# Redesigning a minibinder against a hypoxanthine phosphoribosyltransferase

The target was hypoxanthine phosphoribosyltransferase from a Gemmatimonadota bacterium.

Target sequence: MRILLTEVQIAEKVKSLGARLSTDYREKNPILIGCLKGCVVFLADLMREITIPHTIDFVRASTYGTGQVSYGVVKADFFDVNIRGRHAVIVEDIVDTGLTLGYLTEVLTKQEPLSLKVCALLVKPGAHRAPVTIDYRGFDIPGDFVVGYGLDWGERYRDLPYVAVVDEQDA

Starting binder: GSFEIRLSKEDLEQIIKDYEEEEKKAEEKGGPISEYYKGLEKIAKKVLKLKGLDSKDDRLINALVFVIIPIVESR

Backbone model:
């Protein structure tokens, strides 16, 4: 395991992103929508850097119930977030293929928000295929698998204060 | 709110296989992301029908697409 982004680098970026959001959304009372579970650390730190009135909400993908490809009962969450008439920001921890981000954007746009923008802490090389602009961009990172700062591998490493590249020996 | 759905091993394998077919179709059209989403929704509707759920209910379709995305990305 090697550190890719230190705790200090992340904190400085999050502070910068929060300040930009505070300026851009002044008097707009934005709603921040995080994708659970990975966003949990990023959104928590980001919202503490936003100095204007705002609200938060979440969506999550139901996880299939084992650590391997198998069968079982899956809980599928309804998409109950309401952004009609609001200024909204999707908060992603990491954008890889952009499938999740693009689908969230498409579904949320149908609610006719006043605006809808994207804040992503980490962006992998494949994200350029997404039809959605990343308006508040943290770090471009290599395509390696990363953990820490909310990002997990089998529920492990989520609590690391930094972002690190794992290798096969960390399994 | 939420709903529960039972996905067998065969269901997961079929979802992945169906997505590979839809992925090929989307790439033949130049790869616009909207074609990938049409494919995912088509798969979700098929699964809902097989499980006796309302395959025309957009809330069910959207929720199930969110389940399918991690399945096809982890393959």
């Amino acid at each position: 395991m090697r550190i890719l982004l230190t705790e200090v680098q992340i904190a400085e970026k999050v502070k910068s992103l929060g300040a930009r959001l505070s300026t851009d959304y002044r008097e707009k009372n934005p709603i921040l929508i995080g994708c659970l579970k990975g966003c949990v650390v990023f959104l928590a730190d980001l919202m503490r850097e936003i100095t204007i009135p705002h609200t938060i909400d979440f969506v999550r993908a139901s996880t299939y119930g084992t650590g391997q490809v198998s069968y079982g009962v899956v809980k599928a969450d309804f998409f109950d977030v309401n952004i009609r008439g609001r200024h909204a920001v999707i908060v992603e921890d990491i954008v890889d293929t952009g499938l999740t981000l693009g689908y969230l954007t498409e579904v949320l746009t149908k609610q006719e928000p006043l605006s809808l923008k994207v804040c992503a802490l980490l962006v992998k090389p494949g994200a350029h295929r997404a039809p959605v602009t990343i308006d508040y961009r943290g770090f471009d990172i290599p395509g390696d698998f990363v953990v820490g700062y909310g990002l997990d591998w089998g529920e492990r490493y989520r609590d690391l204060p930094y972002v690190a590249v794992v290798d096969e020996q960390d399994a | 709110g939420s709903f529960e759905i039972r996905l067998s091993k065969e269901d997961l394998e079929q979802i992945i296989k169906d997505y590979e077919e839809e992925e090929k179709k989307a790439e033949e059209k130049g790869g616009p992301i909207s074609e990938y989403y049409k494919g995912l929704e088509k798969i979700a509707k098929k699964v809902l029908k097989l499980k006796g759920l309302d395959s025309k209910d957009d809330r069910l379709i959207n929720a199930l697409v969110f389940v399918i995305i991690p399945i096809v990305e982890s393959r």

All structures and effects below were computed, and none was confirmed by experiment.

## 1. Tyr37Met + Val72Ile

The predicted effect was positive, and this mutant became the template. In the binder's second helix, Met37 gave up tyrosine's hydrogen bonds to the target backbone, but still lay against target Leu99, Gly102 and Tyr103 and also reached Glu106. On the third helix, Ile72 met target Leu99, where valine had made no steady contact. Better nonpolar packing at either position could explain the gain.

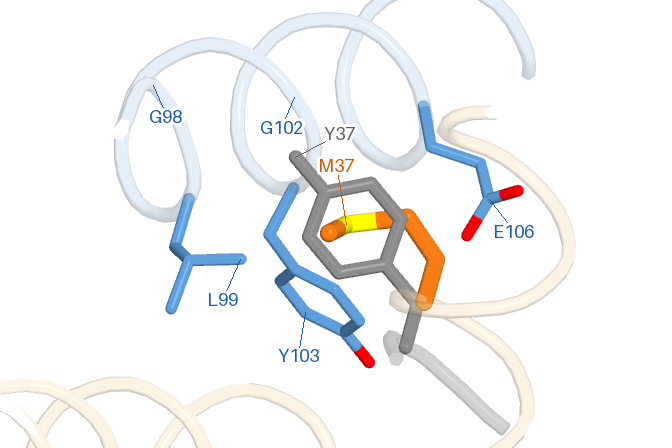
Tyr37Met beside target Leu99, Gly102, Tyr103 and Glu106, with the old side chain gray, the new one orange and the target blue. The close-ups each come from a single predicted structure, whose polar contacts are dashed; the text counts only contacts that most of the models share.

## 2. Tyr19Met + Arg59Gly

This pair was less likely to bind than the template, by the model. Binder Arg59, in the third helix, had rested against target Phe78, which glycine hardly reached. Met19 lost tyrosine's faint contact with target Leu99. Uncovering the phenylalanine ring may have hurt, and glycine also tends to destabilize helices.

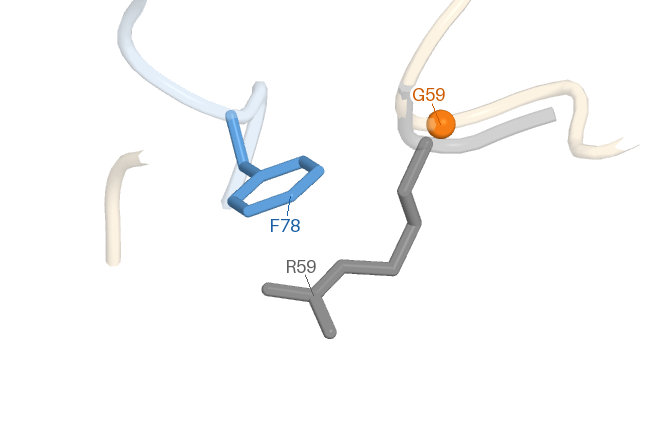
Arg59Gly next to target Phe78.

## 3. Arg6Ser + Lys9Leu + Ile69Val

Here the predicted effect was negative. Binder Lys9, in the first helix, had lain against target Tyr71, whereas leucine only grazed it. Val69 still met target Leu99, and binder position 6 remained marginal. The contacts changed too little to explain the result clearly.

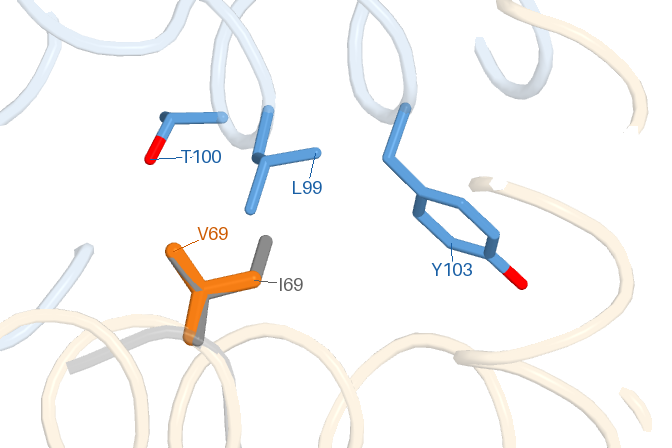
Ile69Val with target Leu99, Thr100 and Tyr103.

## 4. Leu12Lys + Met37Tyr + Leu60Lys

The model made this mutant less likely to bind. Binder Lys12 traded packing on target Tyr71 for a hydrogen bond to Tyr64, while Lys60 stayed on target Phe78. The restored Tyr37 bonded to the backbone of target Tyr103 but missed Leu99. The new polar contacts may not have repaid the cost of putting charges beside aromatic rings.

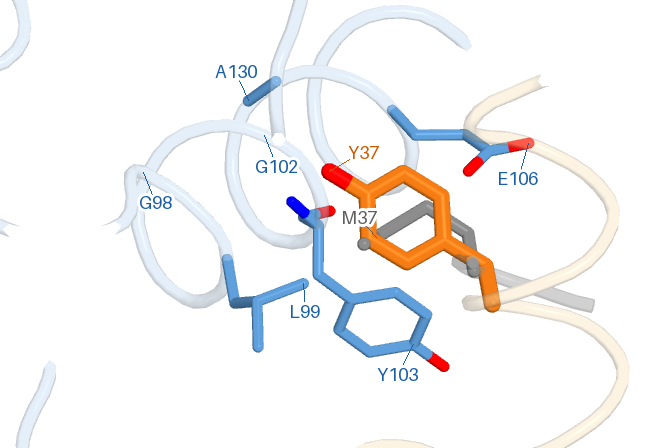
Met37Tyr near target Leu99, Gly102, Tyr103 and Glu106.

## 5. Phe3Glu + Ala63Arg + Phe66Val

The predicted effect was strongly negative, and the binder could no longer be placed with confidence. In the template, binder Phe3 and Ala63 both covered target Ala76 and Phe78, while Phe66 sat among target Ala61, Phe79, Tyr103 and Leu104. Adding charges to this greasy patch while shrinking its central side chain probably disrupted the core, though no single change could be blamed.

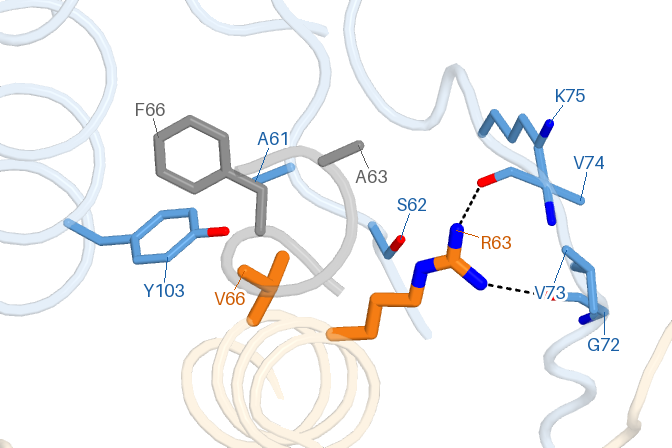
Phe66Val and Ala63Arg with target Ala61, Ser62, Gly72 to Lys75 and Tyr103.

## 6. Ile5Val + Met37Gln + Leu60Ile

Binding became less likely, by the model. Binder Val5 kept the backbone pairing with target Val74, and Ile60 stayed against target Phe78. Gln37 hydrogen-bonded to the backbone of target Gly102 and still met Tyr103, but lost Leu99 and Glu106. A polar amide may have covered that helix face less well than methionine.

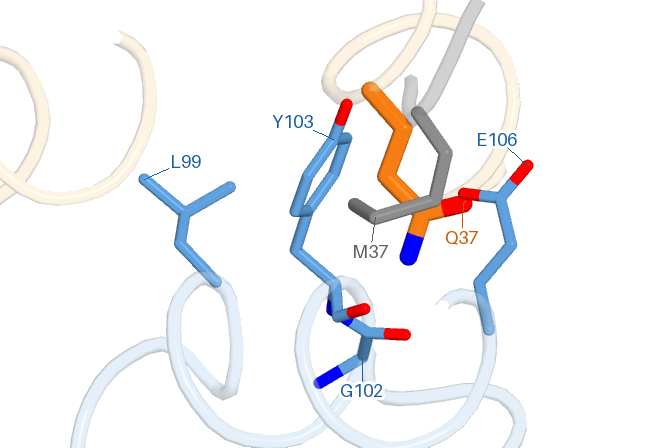
Met37Gln facing target Leu99, Gly102, Tyr103 and Glu106.

## 7. Gly1Val + Asn62Phe

These changes had a large negative predicted effect. Binder Val1 preserved the backbone bond with target Phe78. Phe62, on the third helix, still touched target Tyr103 and Val107 but could not make asparagine's hydrogen bond to Tyr103. Neighboring binder Ala63 also came off target Phe78, suggesting that the ring was too bulky here.

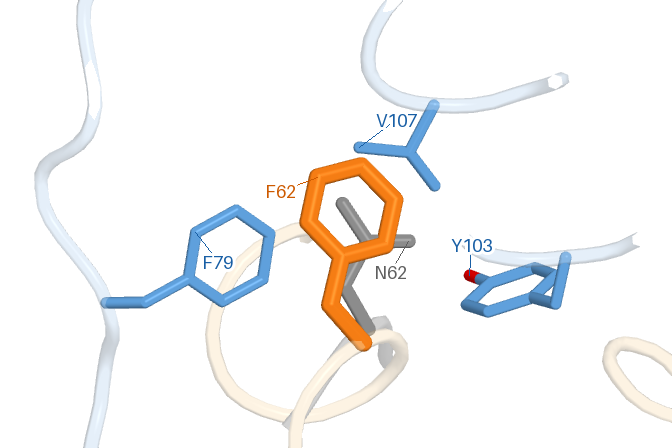
Asn62Phe among target Phe79, Tyr103 and Val107.

## 8. Val67Thr + Ile71Thr

The predicted effect was neutral, so the template was kept. Binder Val67 had packed against target Val74 and Ala76, which the similarly sized threonine only brushed. Thr71 lost isoleucine's contact with target Val69. Either these contacts contributed little, or a new one between binder Tyr19 and target Leu99 compensated.

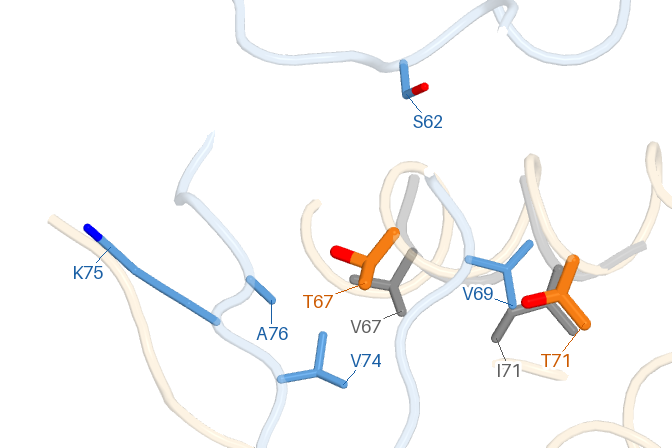
Val67Thr and Ile71Thr with target Ser62, Val69, Val74, Lys75 and Ala76.

## 9. Asn62Met + Val65Met + Val67Tyr

By the model, this mutant was much less likely to bind. Binder Met62 bonded to target Tyr103 only through its backbone, Met65 stayed on that ring, and Tyr67 kept target Val74 but lost Ala76. The whole binder shifted, breaking the backbone bonds from its Gly1 and Phe3 to target Phe78 and Ala76. The larger side chains on the third helix probably pried the paired strands apart.

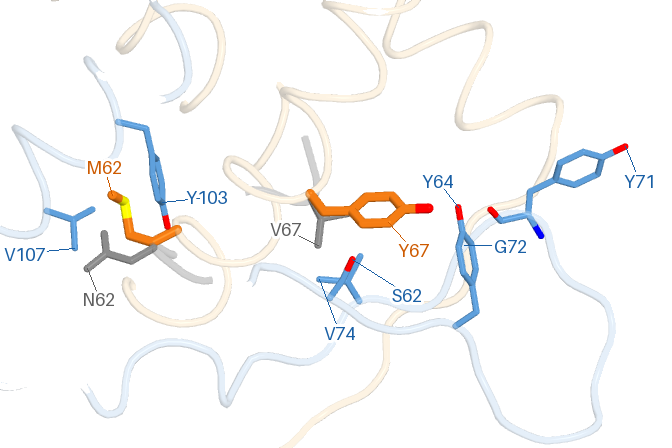
Val67Tyr and Asn62Met with target Ser62, Tyr64, Val74, Tyr103 and Val107.

## 10. Leu7Trp + Ile72Trp + Glu73Ile

The predicted effect was sharply negative. On the binder's strand, Trp7 kept leucine's contacts and added target Ser70 and Tyr71, although binder Leu12 lost Tyr71. Trp72 left target Leu99, and Ile73 lost glutamate's packing and hydrogen bond with target Thr97. Losing that hold at the end of the third helix may have outweighed anything Trp7 offered.

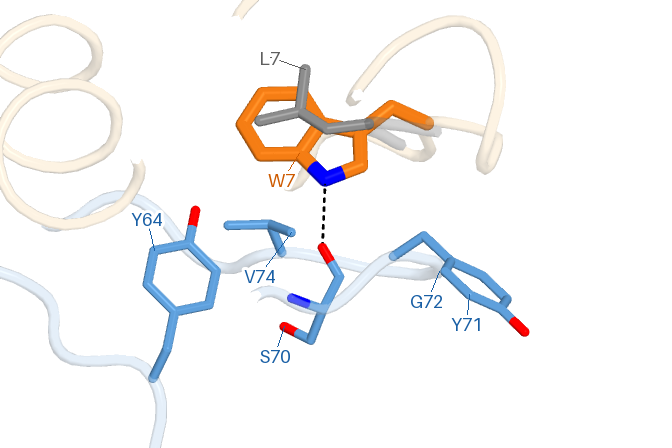
Leu7Trp beside target Tyr64, Ser70, Tyr71, Gly72 and Val74.

## 11. Ile5Val + Ile33Leu + Asn62Thr

This combination was more likely to bind, by the model, and became the template. Binder Thr62 retained asparagine's contacts with target Tyr103 and Val107, hydrogen bond included, and added Phe79. Being small and partly nonpolar, threonine plausibly suited a spot where phenylalanine and methionine had been in failing mutants.

In the second helix, Leu33 stayed on target Gly102 and exchanged Ala130 and Val132 for Pro131, which binder Tyr36 now also reached. Val5 paired with target Val74 as before. No change was tested alone, so the credit remained shared.

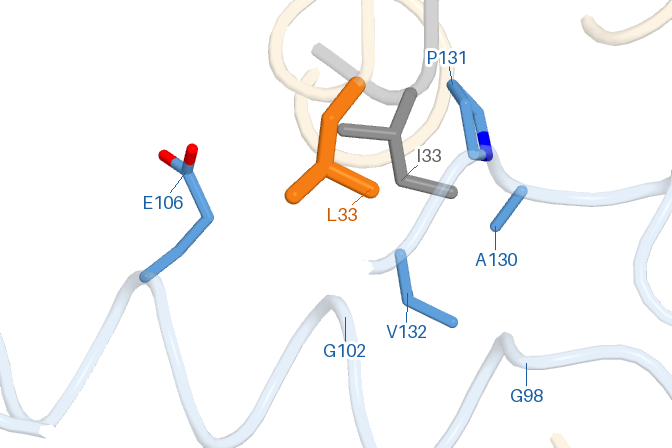
Ile33Leu near target Gly102, Ala130, Pro131 and Val132.

## 12. Arg6Glu + Arg59Trp + Ile72Glu

A strongly negative effect was predicted. Binder Glu6 settled against target Val73, Trp59 took arginine's place on target Phe78, and the formerly marginal position 72 formed a salt bridge with target Arg129. However, binder Thr62 lost its hydrogen bond to target Tyr103. Tryptophan's bulk, one helical turn away, may have disturbed it.

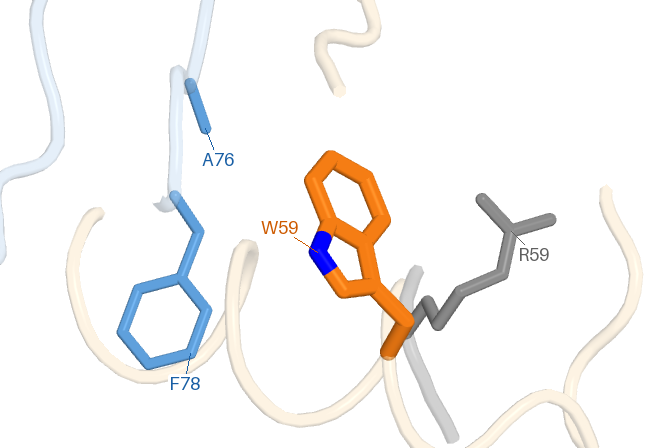
Arg59Trp with target Ala76 and Phe78.

## 13. Leu40Trp + Val65Met + Val67Leu

The model found this mutant far less likely to bind. Binder Trp40 packed on target Leu99 and Tyr103, where leucine had only skimmed Tyr103, and Met65 remained on that ring. Leu67 kept target Val74 but exchanged Ala76 for Ser62 and Tyr64. Meanwhile, binder Tyr36 came away from target Ala130 and Pro131. As in mutant 9, crowding seemed a plausible cause.

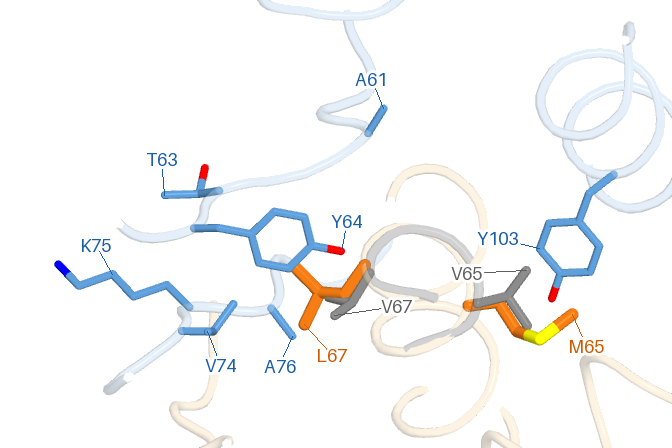
Val67Leu and Val65Met with target Tyr64, Val74, Ala76 and Tyr103.

## 14. Val65Thr + Glu73Asn + Arg75Gln

The predicted effect was positive, making this the new template. Binder Thr65 sat on target Tyr103 as valine had, Asn73 preserved the packing and hydrogen bond with target Thr97, and position 75 still made no steady contact. Elsewhere, binder Leu12, Val67 and Ile69 gained target Tyr64, Ser62 and Thr100, respectively. The helices may have seated better, but the contacts did not reveal which change helped.

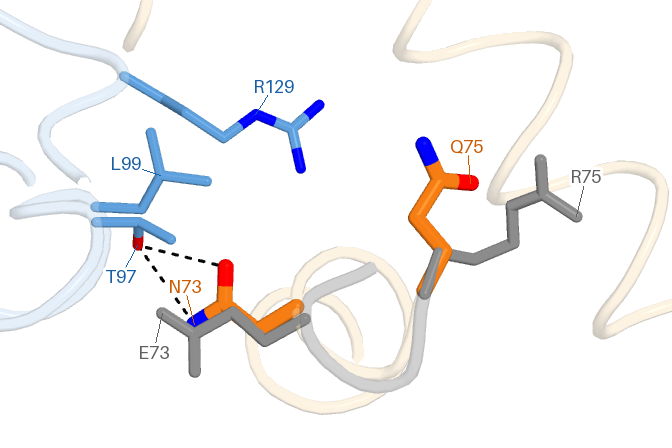
Glu73Asn and Arg75Gln near target Thr97, Leu99 and Arg129.

## 15. Gly1Asn + Phe3Ile + Met37Leu

This mutant was less likely to bind, by the model. Binder Asn1 and Ile3 kept their backbone bonds, but isoleucine no longer packed on target Ala76 as phenylalanine had. Leu37 touched the same residues as methionine, while adjacent binder Tyr36 lost target Ala130 and Pro131. Either the missing ring or leucine's branching could have mattered.

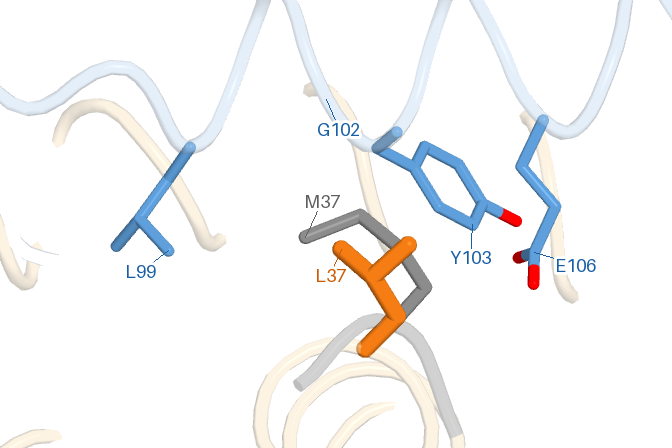
Met37Leu facing target Leu99, Gly102, Tyr103 and Glu106.

## 16. Val5Ile + Arg6Glu + Glu41Asp

The predicted effect was negative. Binder Ile5 kept the pairing with target Val74, and Glu6 was as peripheral as arginine. In the second helix, Glu41 had packed against target Tyr103 and hydrogen-bonded to it, whereas Asp41 did neither. Aspartate, one carbon shorter, probably could not reach.

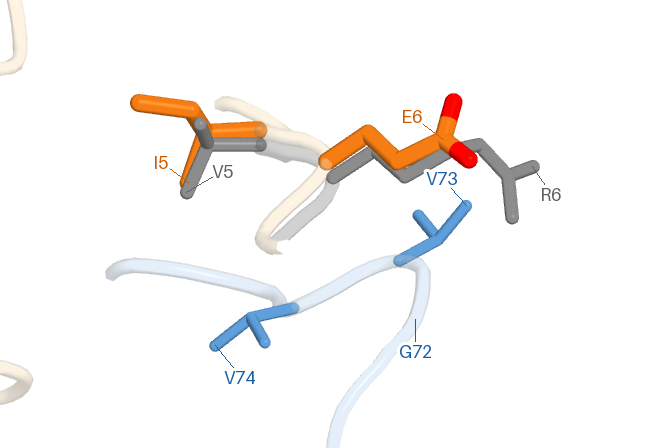
Val5Ile and Arg6Glu along target Gly72, Val73 and Val74.

## What the predictions favored

Mutant 14 was the best design overall, with a confidently modelled interface and much better predicted binding than the start. It carried Ile5Val + Ile33Leu + Tyr37Met + Asn62Thr + Val65Thr + Val72Ile + Glu73Asn + Arg75Gln.

Final binder: GSFEVRLSKEDLEQIIKDYEEEEKKAEEKGGPLSEYMKGLEKIAKKVLKLKGLDSKDDRLITALTFVIIPIINSQ

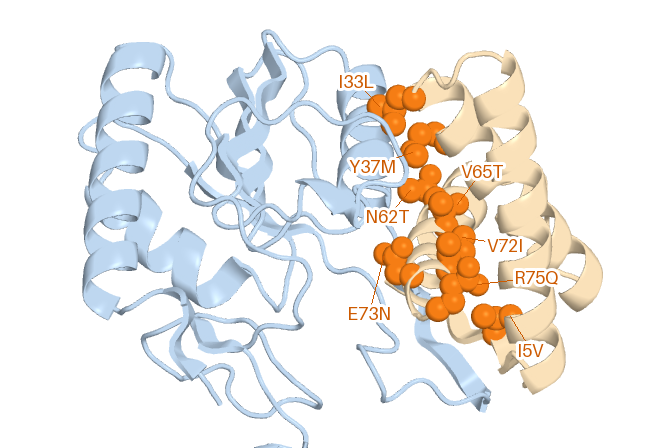
The final complex, with the target pale blue, the binder pale orange and side chains differing from the start as orange spheres.

Because changes came in groups, each preference here is an inference. The predictions favored a binder strand paired backbone to backbone with target Gly72, Val74, Ala76 and Phe78. Beside it, binder Phe3, a small Ala63, Leu60 and the stem of Arg59 covered the Ala76 and Phe78 patch, while aromatic Phe66 met target Phe79, Tyr103 and Leu104.

Target Tyr103 was the other hub. The preferred binder surrounded it with flexible Met37, a glutamate at 41 long enough to hydrogen-bond, and compact threonines at 62 and 65. Farther out, binder Leu33 and Tyr36 covered target Pro131, and a polar residue at 73 bonded to target Thr97.

The predictions argued against charges in the nonpolar patch, stripping side chains off target Phe78, and larger residues at binder positions 62, 65 and 67, even when those added contacts.